Side-chain changes in a nanobody modelled against armadillo repeat-containing protein 8

The target was armadillo repeat-containing protein 8 from Alexandrium monilatum, possibly a single domain of it. Structure-based predictions, rather than experiments, provided every pose and binding effect described here.

Target sequence: MRSCEAGPRRSVAQAGGIAAVLGGMRAVPEDPVVQEAGCLALRNLSCSKENRKAADELNSDYEILQCMWMHAGSAALQETALDALLVLSLPPEQMAETSALELALHAAELHRVEGLHAKVCRLIMHLGKGGKPARAQLADLAAEDFLRRAERAFPESSQVRDAAESARRVLA

Starting nanobody sequence: EVQLVESGGGLVQAGGSLGLSCSASGLTVENNAMGWYRQAPGKQREFVARIAQFDVTRYADTVKGRFTISRDNAKNTVYLQMNSLKPEDTAVYYCSSRQGVSNTYWGQGTLVTVSS

Backbone model:
Amino acid sequence: MRSCEAGPRRSVAQAGGIAAVLGGMRAVPEDPVVQEAGCLALRNLSCSKENRKAADELNSDYEILQCMWMHAGSAALQETALDALLVLSLPPEQMAETSALELALHAAELHRVEGLHAKVCRLIMHLGKGGKPARAQLADLAAEDFLRRAERAFPESSQVRDAAESARRVLA
Amino acid sequence: EVQLVESGGGLVQAGGSLGLSCSASGLTVENNAMGWYRQAPGKQREFVARIAQFDVTRYADTVKGRFTISRDNAKNTVYLQMNSLKPEDTAVYYCSSRQGVSNTYWGQGTLVTVSS
Repeated sequence: MRSCEAGPRRSVAQAGGIAAVLGGMRAVPEDPVVQEAGCLALRNLSCSKENRKAADELNSDYEILQCMWMHAGSAALQETALDALLVLSLPPEQMAETSALELALHAAELHRVEGLHAKVCRLIMHLGKGGKPARAQLADLAAEDFLRRAERAFPESSQVRDAAESARRVLA
Repeated sequence: EVQLVESGGGLVQAGGSLGLSCSASGLTVENNAMGWYRQAPGKQREFVARIAQFDVTRYADTVKGRFTISRDNAKNTVYLQMNSLKPEDTAVYYCSSRQGVSNTYWGQGTLVTVSS
């Protein structure tokens, strides 16, 4: 009898994969090409539950936020980093305690990019699923005003409109 | 392993100032969001201040302009400088942080009493 393993067990190998990606990013924090590639790798690896656990234990959110902070001028990096944060699936209360919303809003002020604005709306929606502390952060940073500004900036974008509408529904 | 130890509480006159410290072990204050909360007698614990990555700070409306959160990464310590204290600031002050998805850590608290 032949026992087949389920497809590649990314979770077993991926704990080392998260650490290797973070090691590479930490070695050259000033290189936006390495940082963007690292954020994309973290995003893809974090699709598995075991890799999300490893990413959390190794403080991957800090590294992603550092990328956003150091490379504010790169719209592509901002969008990739924000996507990685969203895939990490931090509980809303934990996400609210990070600098993620502040950095995401700043990125959207610097870059008029449809995909980036939609992802900021998705971050707002995620925080809106939390309790009082996460919702207080949204109020302090005027997140509902951002939803309106994003729709005005991209009036023909169904992506932005759908994300903003979903966020408002959660906030109601 | 993770320990948060507050110090610096005491009795102070209204209008006075007091500095609180939170020494951390088992986690790195530079890499984590750190917060101060307070609980007055008979009240629920309430948010006071937070310092997140890259020194992004947040304050409760009731303390803005009077309180300042900061940290010293070399000492792995977070501070809360409290100025223009009011009797309403009387509370036990708690340092807090998260490590990982499920773990929220609290110190034992330090009492601040503001008298008129």

The site was largely helical. It included the target's acidic D56, E57, E97, E102 and D140, aromatic Y62 and W69, aliphatic L65 and L103, and loop residues N59 and T98. Numbering ran sequentially along each chain, without an antibody scheme. Each trial changed the best nanobody so far, the incumbent, and was compared with it.

Trial 1 combined R58L and R98K and was disfavored by the calculation. In CDR2, R58 had formed salt bridges with target E102 and D140, which leucine cannot do. In CDR3, R98 had paired with target E97, and lysine kept the charge with less reach. No reliable pose emerged, so neither change could be singled out.

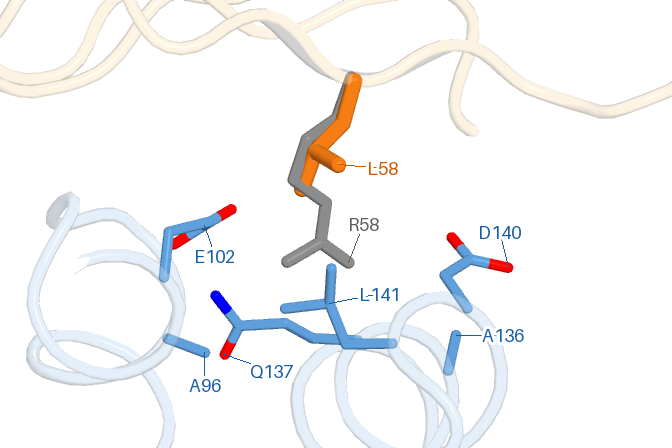
R58L overlaid on the earlier pose near target E102, Q137 and D140, with the old side chain gray, the new one orange and target residues blue. Throughout, dashed lines are the polar contacts of just the one model drawn; the description keeps to bonds found in a majority of the models.

In trial 2, F54Y with R98N was expected to reduce affinity. F54 of CDR2 had nestled among target Y62, L65, Q66, W69 and L103. Tyrosine added a hydroxyl at this largely nonpolar patch, while asparagine removed the charge facing target E97. Either might explain why the pose became uncertain.

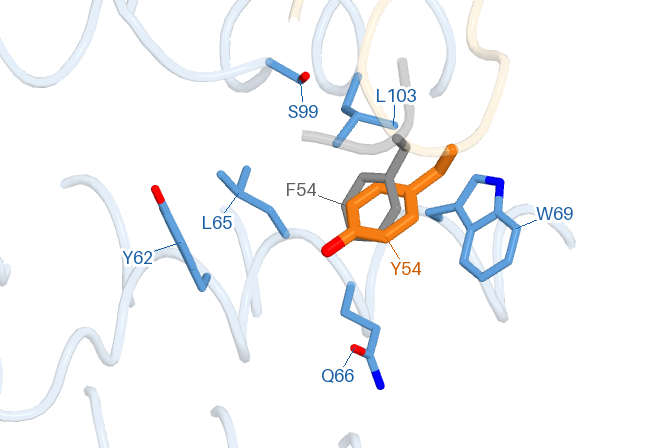
F54Y with target Y62, L65, Q66, W69 and L103.

Trial 3 paired A52I with F54Y, and the calculation disfavored it. A52 of CDR2 had lain against target T98 and S99, where a branched side chain might not have fitted. The pose was again unresolved, and crowding could not be distinguished from an effect of the hydroxyl.

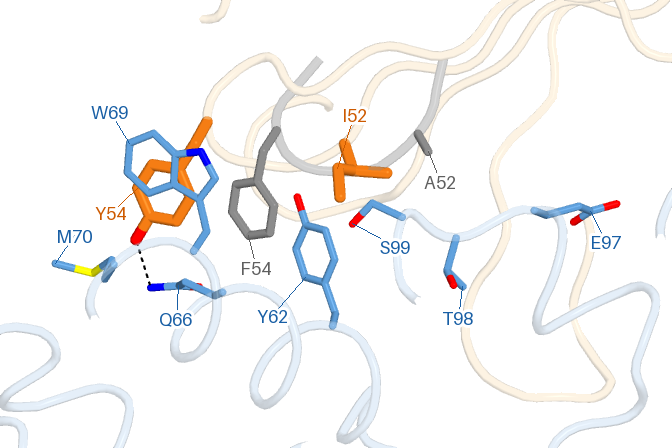
F54Y and A52I with target Y62, W69, T98 and S99.

A33R and V101G, in trial 4, were expected to enhance affinity. A33 of CDR1 had only rested on target E97, whereas arginine formed salt bridges with target D61 and E97 and touched T98. In CDR3, glycine gave up valine's packing on target D56 and P91 but added a backbone-to-backbone hydrogen bond with D56. Nanobody N31 gained a hydrogen bond to target Y62, and nanobody Q53 traded its bond to the target's S99 backbone for bonds to Q66 and the Y62 backbone. Charge pairing and backbone freedom may both have helped, and this variant became the incumbent.

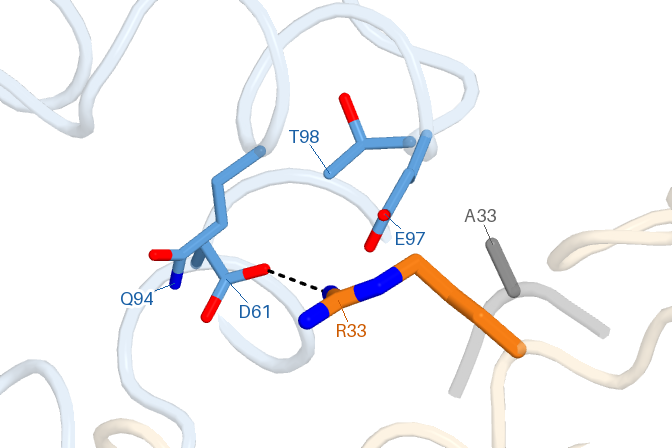
A33R with target D61, Q94, E97 and T98.

Trial 5 introduced N31F and F54M and was strongly disfavored by the calculation, with no dependable pose. Phenylalanine could not keep the hydrogen bond from N31 of CDR1 to target Y62. Methionine remained nonpolar but lacked the flat ring that had fitted against target L65, W69 and L103.

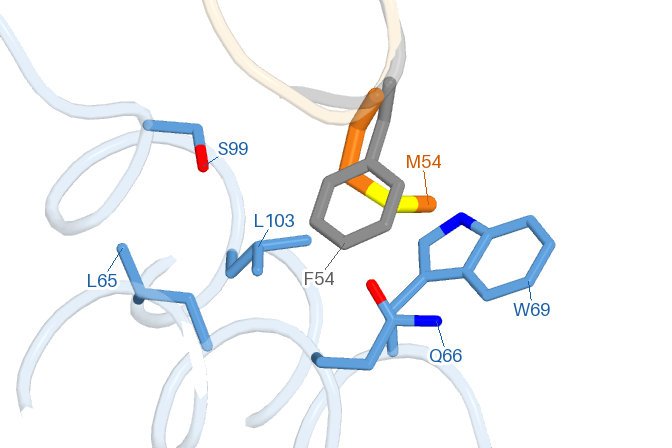
F54M overlaid on the earlier pose near target L65, Q66, W69 and L103.

For N31Q with F54Y, in trial 6, a large reduction in affinity was expected. Glutamine lengthened the amide that had bonded to target Y62, and tyrosine again brought a hydroxyl to the nonpolar patch. The pose was uncertain. Recurring losses with F54Y cast suspicion on it, although it was never tested alone.

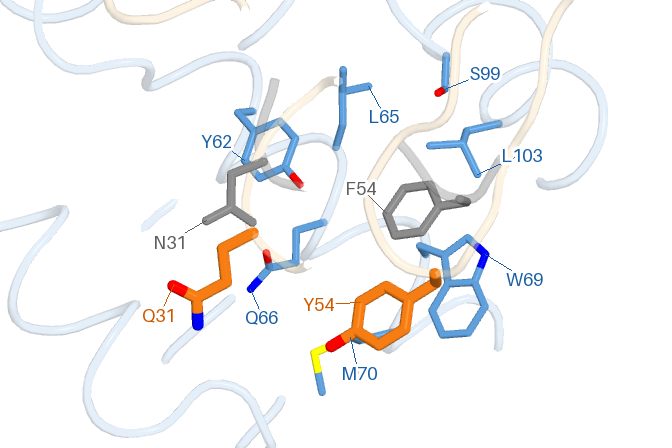
F54Y and N31Q with target Y62, L65, Q66 and W69.

Trial 7, F54T with R98Y, was expected to leave affinity about unchanged. The nanobody adopted a different pose. T54 hydrogen-bonded to target E97, away from the patch F54 had occupied, while Y98 replaced arginine's contacts at target Q94 and E97 with a hydrogen bond to N59 and packing on Y62. The tie therefore said little about tolerance within the original pose, and the incumbent stayed.

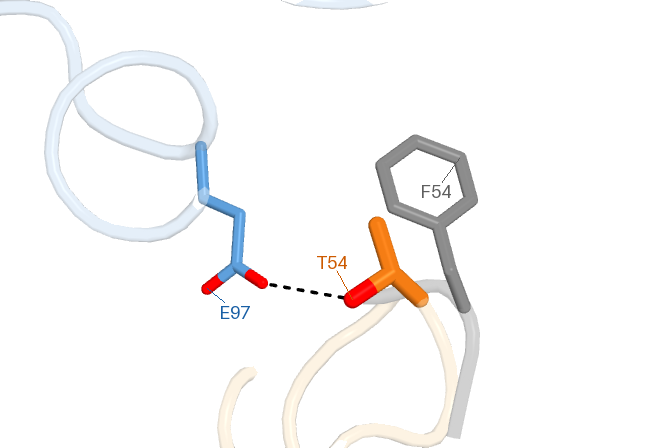
F54T beside target E97, with the old nanobody overlaid on the new pose.

The calculation disfavored E30T with G101S in trial 8. E30 of CDR1 had only grazed target Y62, and threonine made no lasting contact. Serine added a side-chain hydrogen bond to target D56, but the backbone-to-backbone bond disappeared. Nanobody Q53 also exchanged its bond to target Q66 for one to S99. Glycine's backbone geometry may have been worth more than the added hydroxyl.

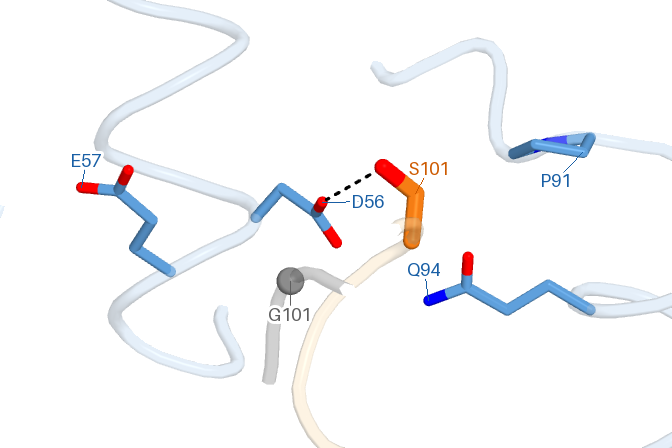
G101S with target D56, E57, P91 and Q94.

Trial 9 brought together N31F, R33P and R58H and was expected to enhance affinity greatly. F31 replaced a hydrogen bond with packing on target N59 and Y62. P33 retained contact with target E97 and T98 without arginine's salt bridges. R58 had by then been packing only on target Q137, and histidine brushed Q137 and E102. Nanobody E30 and N32 gained hydrogen bonds to target Y62 and N59, respectively, while nanobody Q53 lost its bonds to Y62 and Q66, and framework K64 lost a salt bridge to target D140. Proline may have steadied CDR1, but the contacts did not fully explain the gain. All three changes were carried forward, including N31F, which had fared poorly alongside F54M.

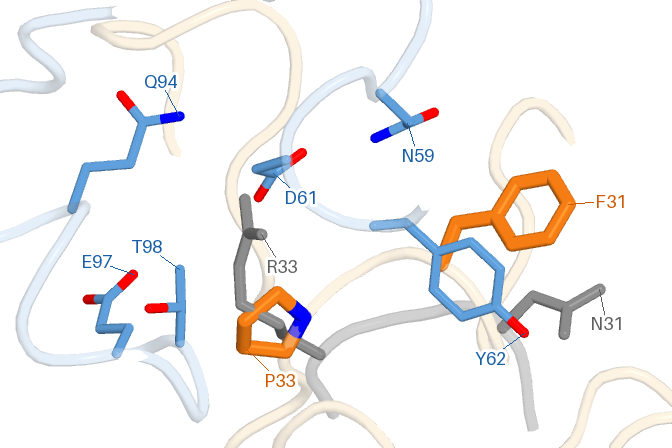
R33P and N31F with target N59, Y62, E97 and T98.

P33F, Q53F and Q99P, in trial 10, were strongly disfavored by the calculation and gave no reliable pose. Q53 of CDR2 had touched target Y62, L65 and T98 and bonded to the S99 backbone. Phenylalanine removed its amide, and a second ring at position 33 may have crowded target E97 and T98. Nanobody Q99 had made no steady contact, though proline could have distorted CDR3.

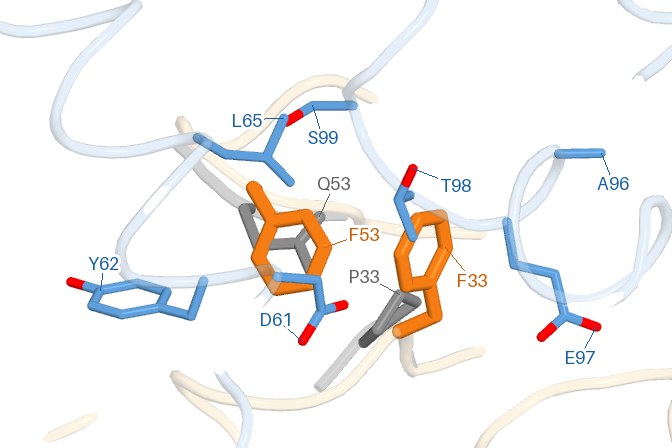
Q53F and P33F overlaid on the earlier pose near target Y62, L65, E97 and T98.

In trial 11, F31N with Q53P was expected to reduce affinity sharply. The reversion removed the ring lying on target N59 and Y62, while proline stripped position 53 of its amide and constrained CDR2. The pose was unresolved. Since earlier incumbents had carried N31, proline was the likelier cause.

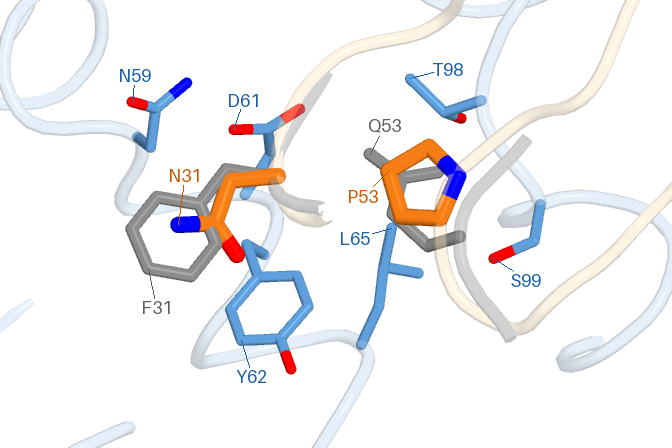
Q53P and F31N overlaid on the earlier pose near target N59, Y62, L65 and S99.

Trial 12 combined F31D, Q53R and G101V, which the calculation strongly disfavored. Aspartate replaced the ring on target Y62 with a negative charge, arginine placed a long cation beside target L65, and valine restricted the backbone that had bonded to target D56. Without a trustworthy pose, these possible costs could not be separated.

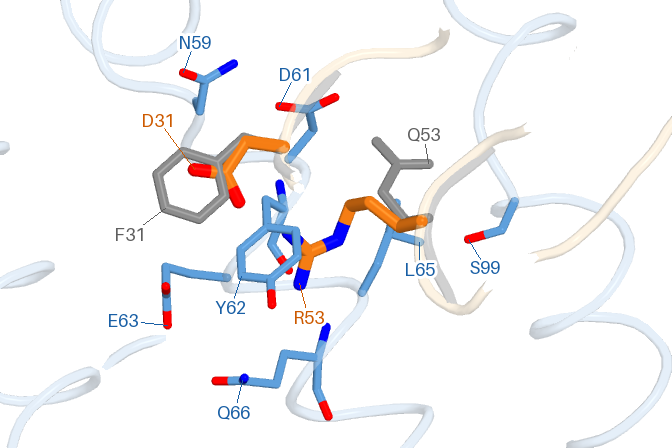
Q53R and F31D overlaid on the earlier pose near target N59, D61, Y62 and L65.

With N32F, P33F and Q53F, trial 13 was expected to reduce affinity substantially. N32 of CDR1 had hydrogen-bonded to target N59, but in a different pose F32 merely skimmed Q66. F33 lay on target Y62 and L65, and F53 took the patch formerly held by nanobody F54. Filling that patch was apparently not sufficient.

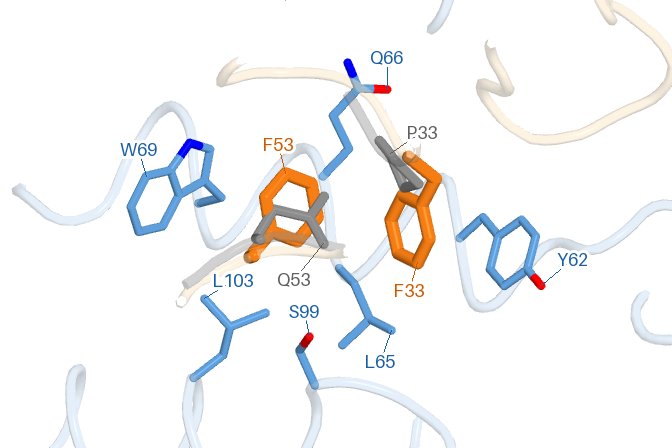
Q53F and P33F with target Y62, L65, W69 and L103, the old nanobody overlaid on the new pose.

H58F and G100A, in trial 14, were strongly disfavored by the calculation, and the pose became uncertain. H58 had lightly touched target E102 and Q137, and G100 of CDR3 had done likewise at target D56 and E57. Such slight contacts did not explain the loss, though both changes added nonpolar bulk beside acidic residues.

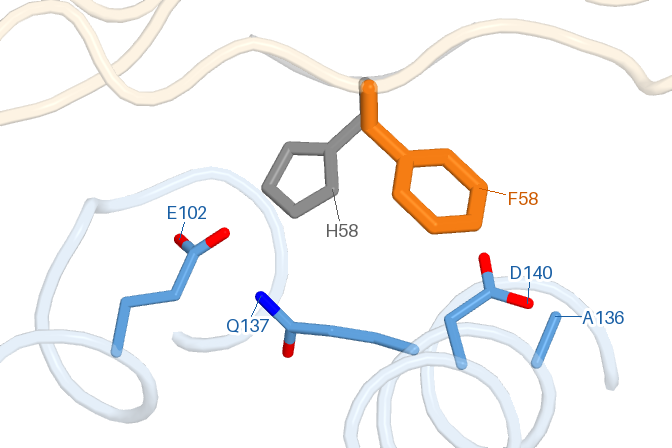
H58F overlaid on the earlier pose near target E102, Q137 and D140.

Trial 15 introduced A52R and V56K, and a large drop in affinity was expected. R52 formed a salt bridge with target E102 and hydrogen bonds to the A96 and T98 backbones. However, K56 of CDR2 left valine's place on target S99 and E102 for L141. The pose shifted, taking nanobody E30 off target Y62 and nanobody F31 off N59. The long side chains seemed to gain their contacts at the expense of the overall fit.

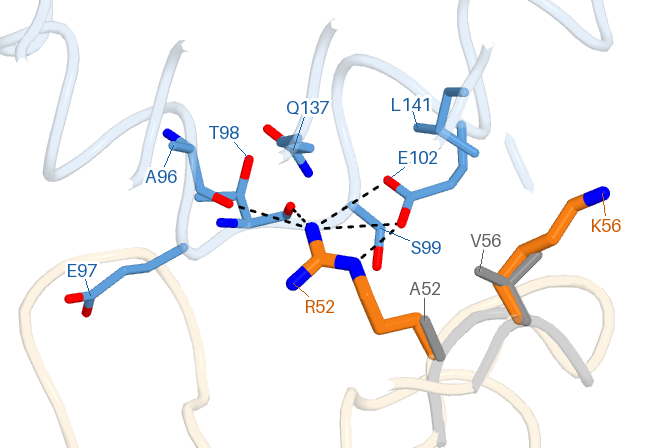
A52R and V56K with target A96, T98, E102 and L141, the old nanobody overlaid on the new pose.

In trial 16, F31H with R50N was favored by the calculation. Histidine kept a ring against target Y62 but no longer touched N59. R50 of CDR2 had packed on target E97 without a salt bridge, whereas asparagine hydrogen-bonded to its backbone. Nanobody Q53 regained its bonds to target Y62 and Q66, and framework F47 reached target P133, although nanobody E30 and N32 lost their hydrogen bonds. The smaller side chains may have improved the seating of CDR2, and the pair entered the incumbent.

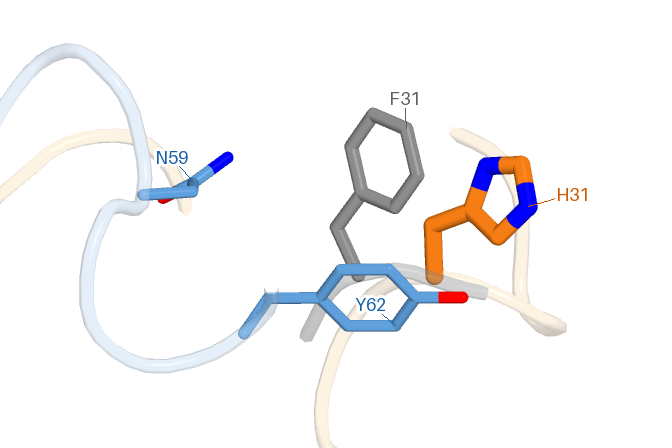
F31H with target N59 and Y62.

Trial 17, F54W with R98N, was expected to reduce affinity markedly and yielded no dependable pose. Tryptophan may have been too large for the space between target L65, Q66, W69 and L103, while asparagine could not preserve the salt bridge to target E97.

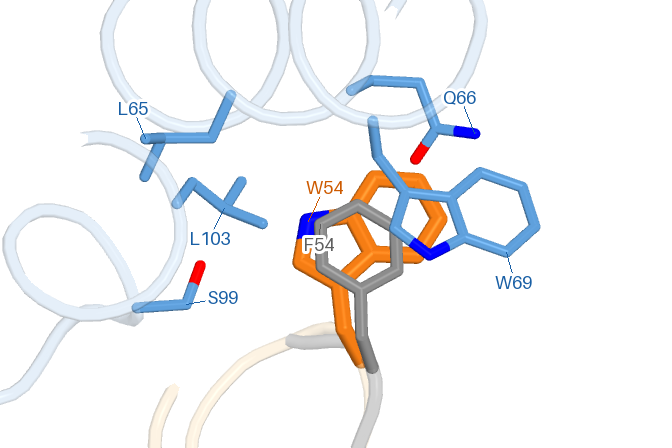
F54W overlaid on the earlier pose near target L65, Q66, W69 and L103.

The calculation strongly disfavored P33L with A52P in trial 18. Leucine packed on target E97, which proline had only grazed, and P52 touched target T98 as alanine had. Nanobody H58 traded packing on target Q137 for a hydrogen bond, while nanobody H31 and F47 lost contact with target Y62 and P133. These modest differences left the size of the loss unexplained, though altered loop geometry was plausible.

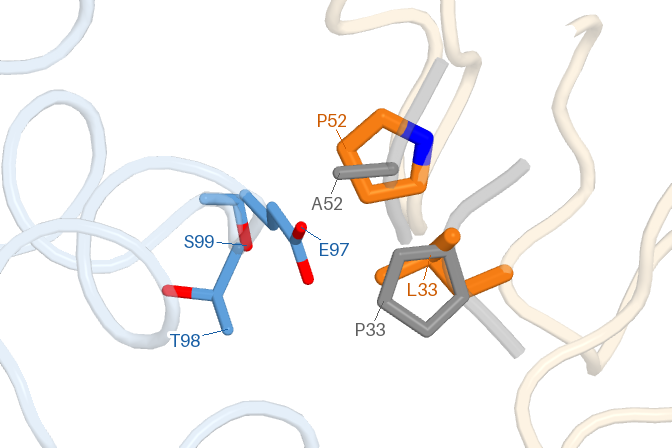
A52P and P33L with target E97, T98 and S99.

The best design overall came from trial 16 and carried N31H, A33P, R50N, R58H and V101G relative to the start. Its interface was confidently modelled, and its predicted affinity was far higher.

Final nanobody sequence: EVQLVESGGGLVQAGGSLGLSCSASGLTVEHNPMGWYRQAPGKQREFVANIAQFDVTHYADTVKGRFTISRDNAKNTVYLQMNSLKPEDTAVYYCSSRQGGSNTYWGQGTLVTVSS

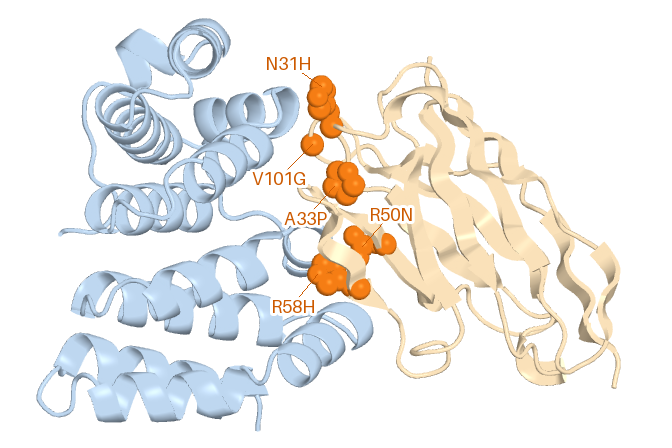
The final complex, with the target pale blue, the nanobody pale orange and side chains differing from the start as orange spheres.

The predictions favored a nanobody with phenylalanine at position 54 against target L65, Q66, W69 and L103, glutamine at 53 bonding to target Y62 and Q66, and arginine at 98 pairing with target E97. Around these, they favored a ring at 31 on target Y62, proline at 33, a short amide at 50 for the target's E97 backbone, compact A52 and V56 along target T98 and S99, and histidine at 58 beside target E102 and Q137. Nanobody G100 and G101 offered backbone hydrogen bonds to target N59 and D56. Framework F47 and K64 met target P133 and D140, although nanobody D61 remained close to the like charge of D140.

The predictions argued against enlarging position 52, replacing Q53, putting tyrosine, methionine or tryptophan at 54, crowding the CDR1 and CDR2 loops with phenylalanines, or adding side chains to these CDR3 glycines. Despite the acidic site, more positive charge was not reliably favored. Because every trial combined changes, each preference for a single position remained an inference.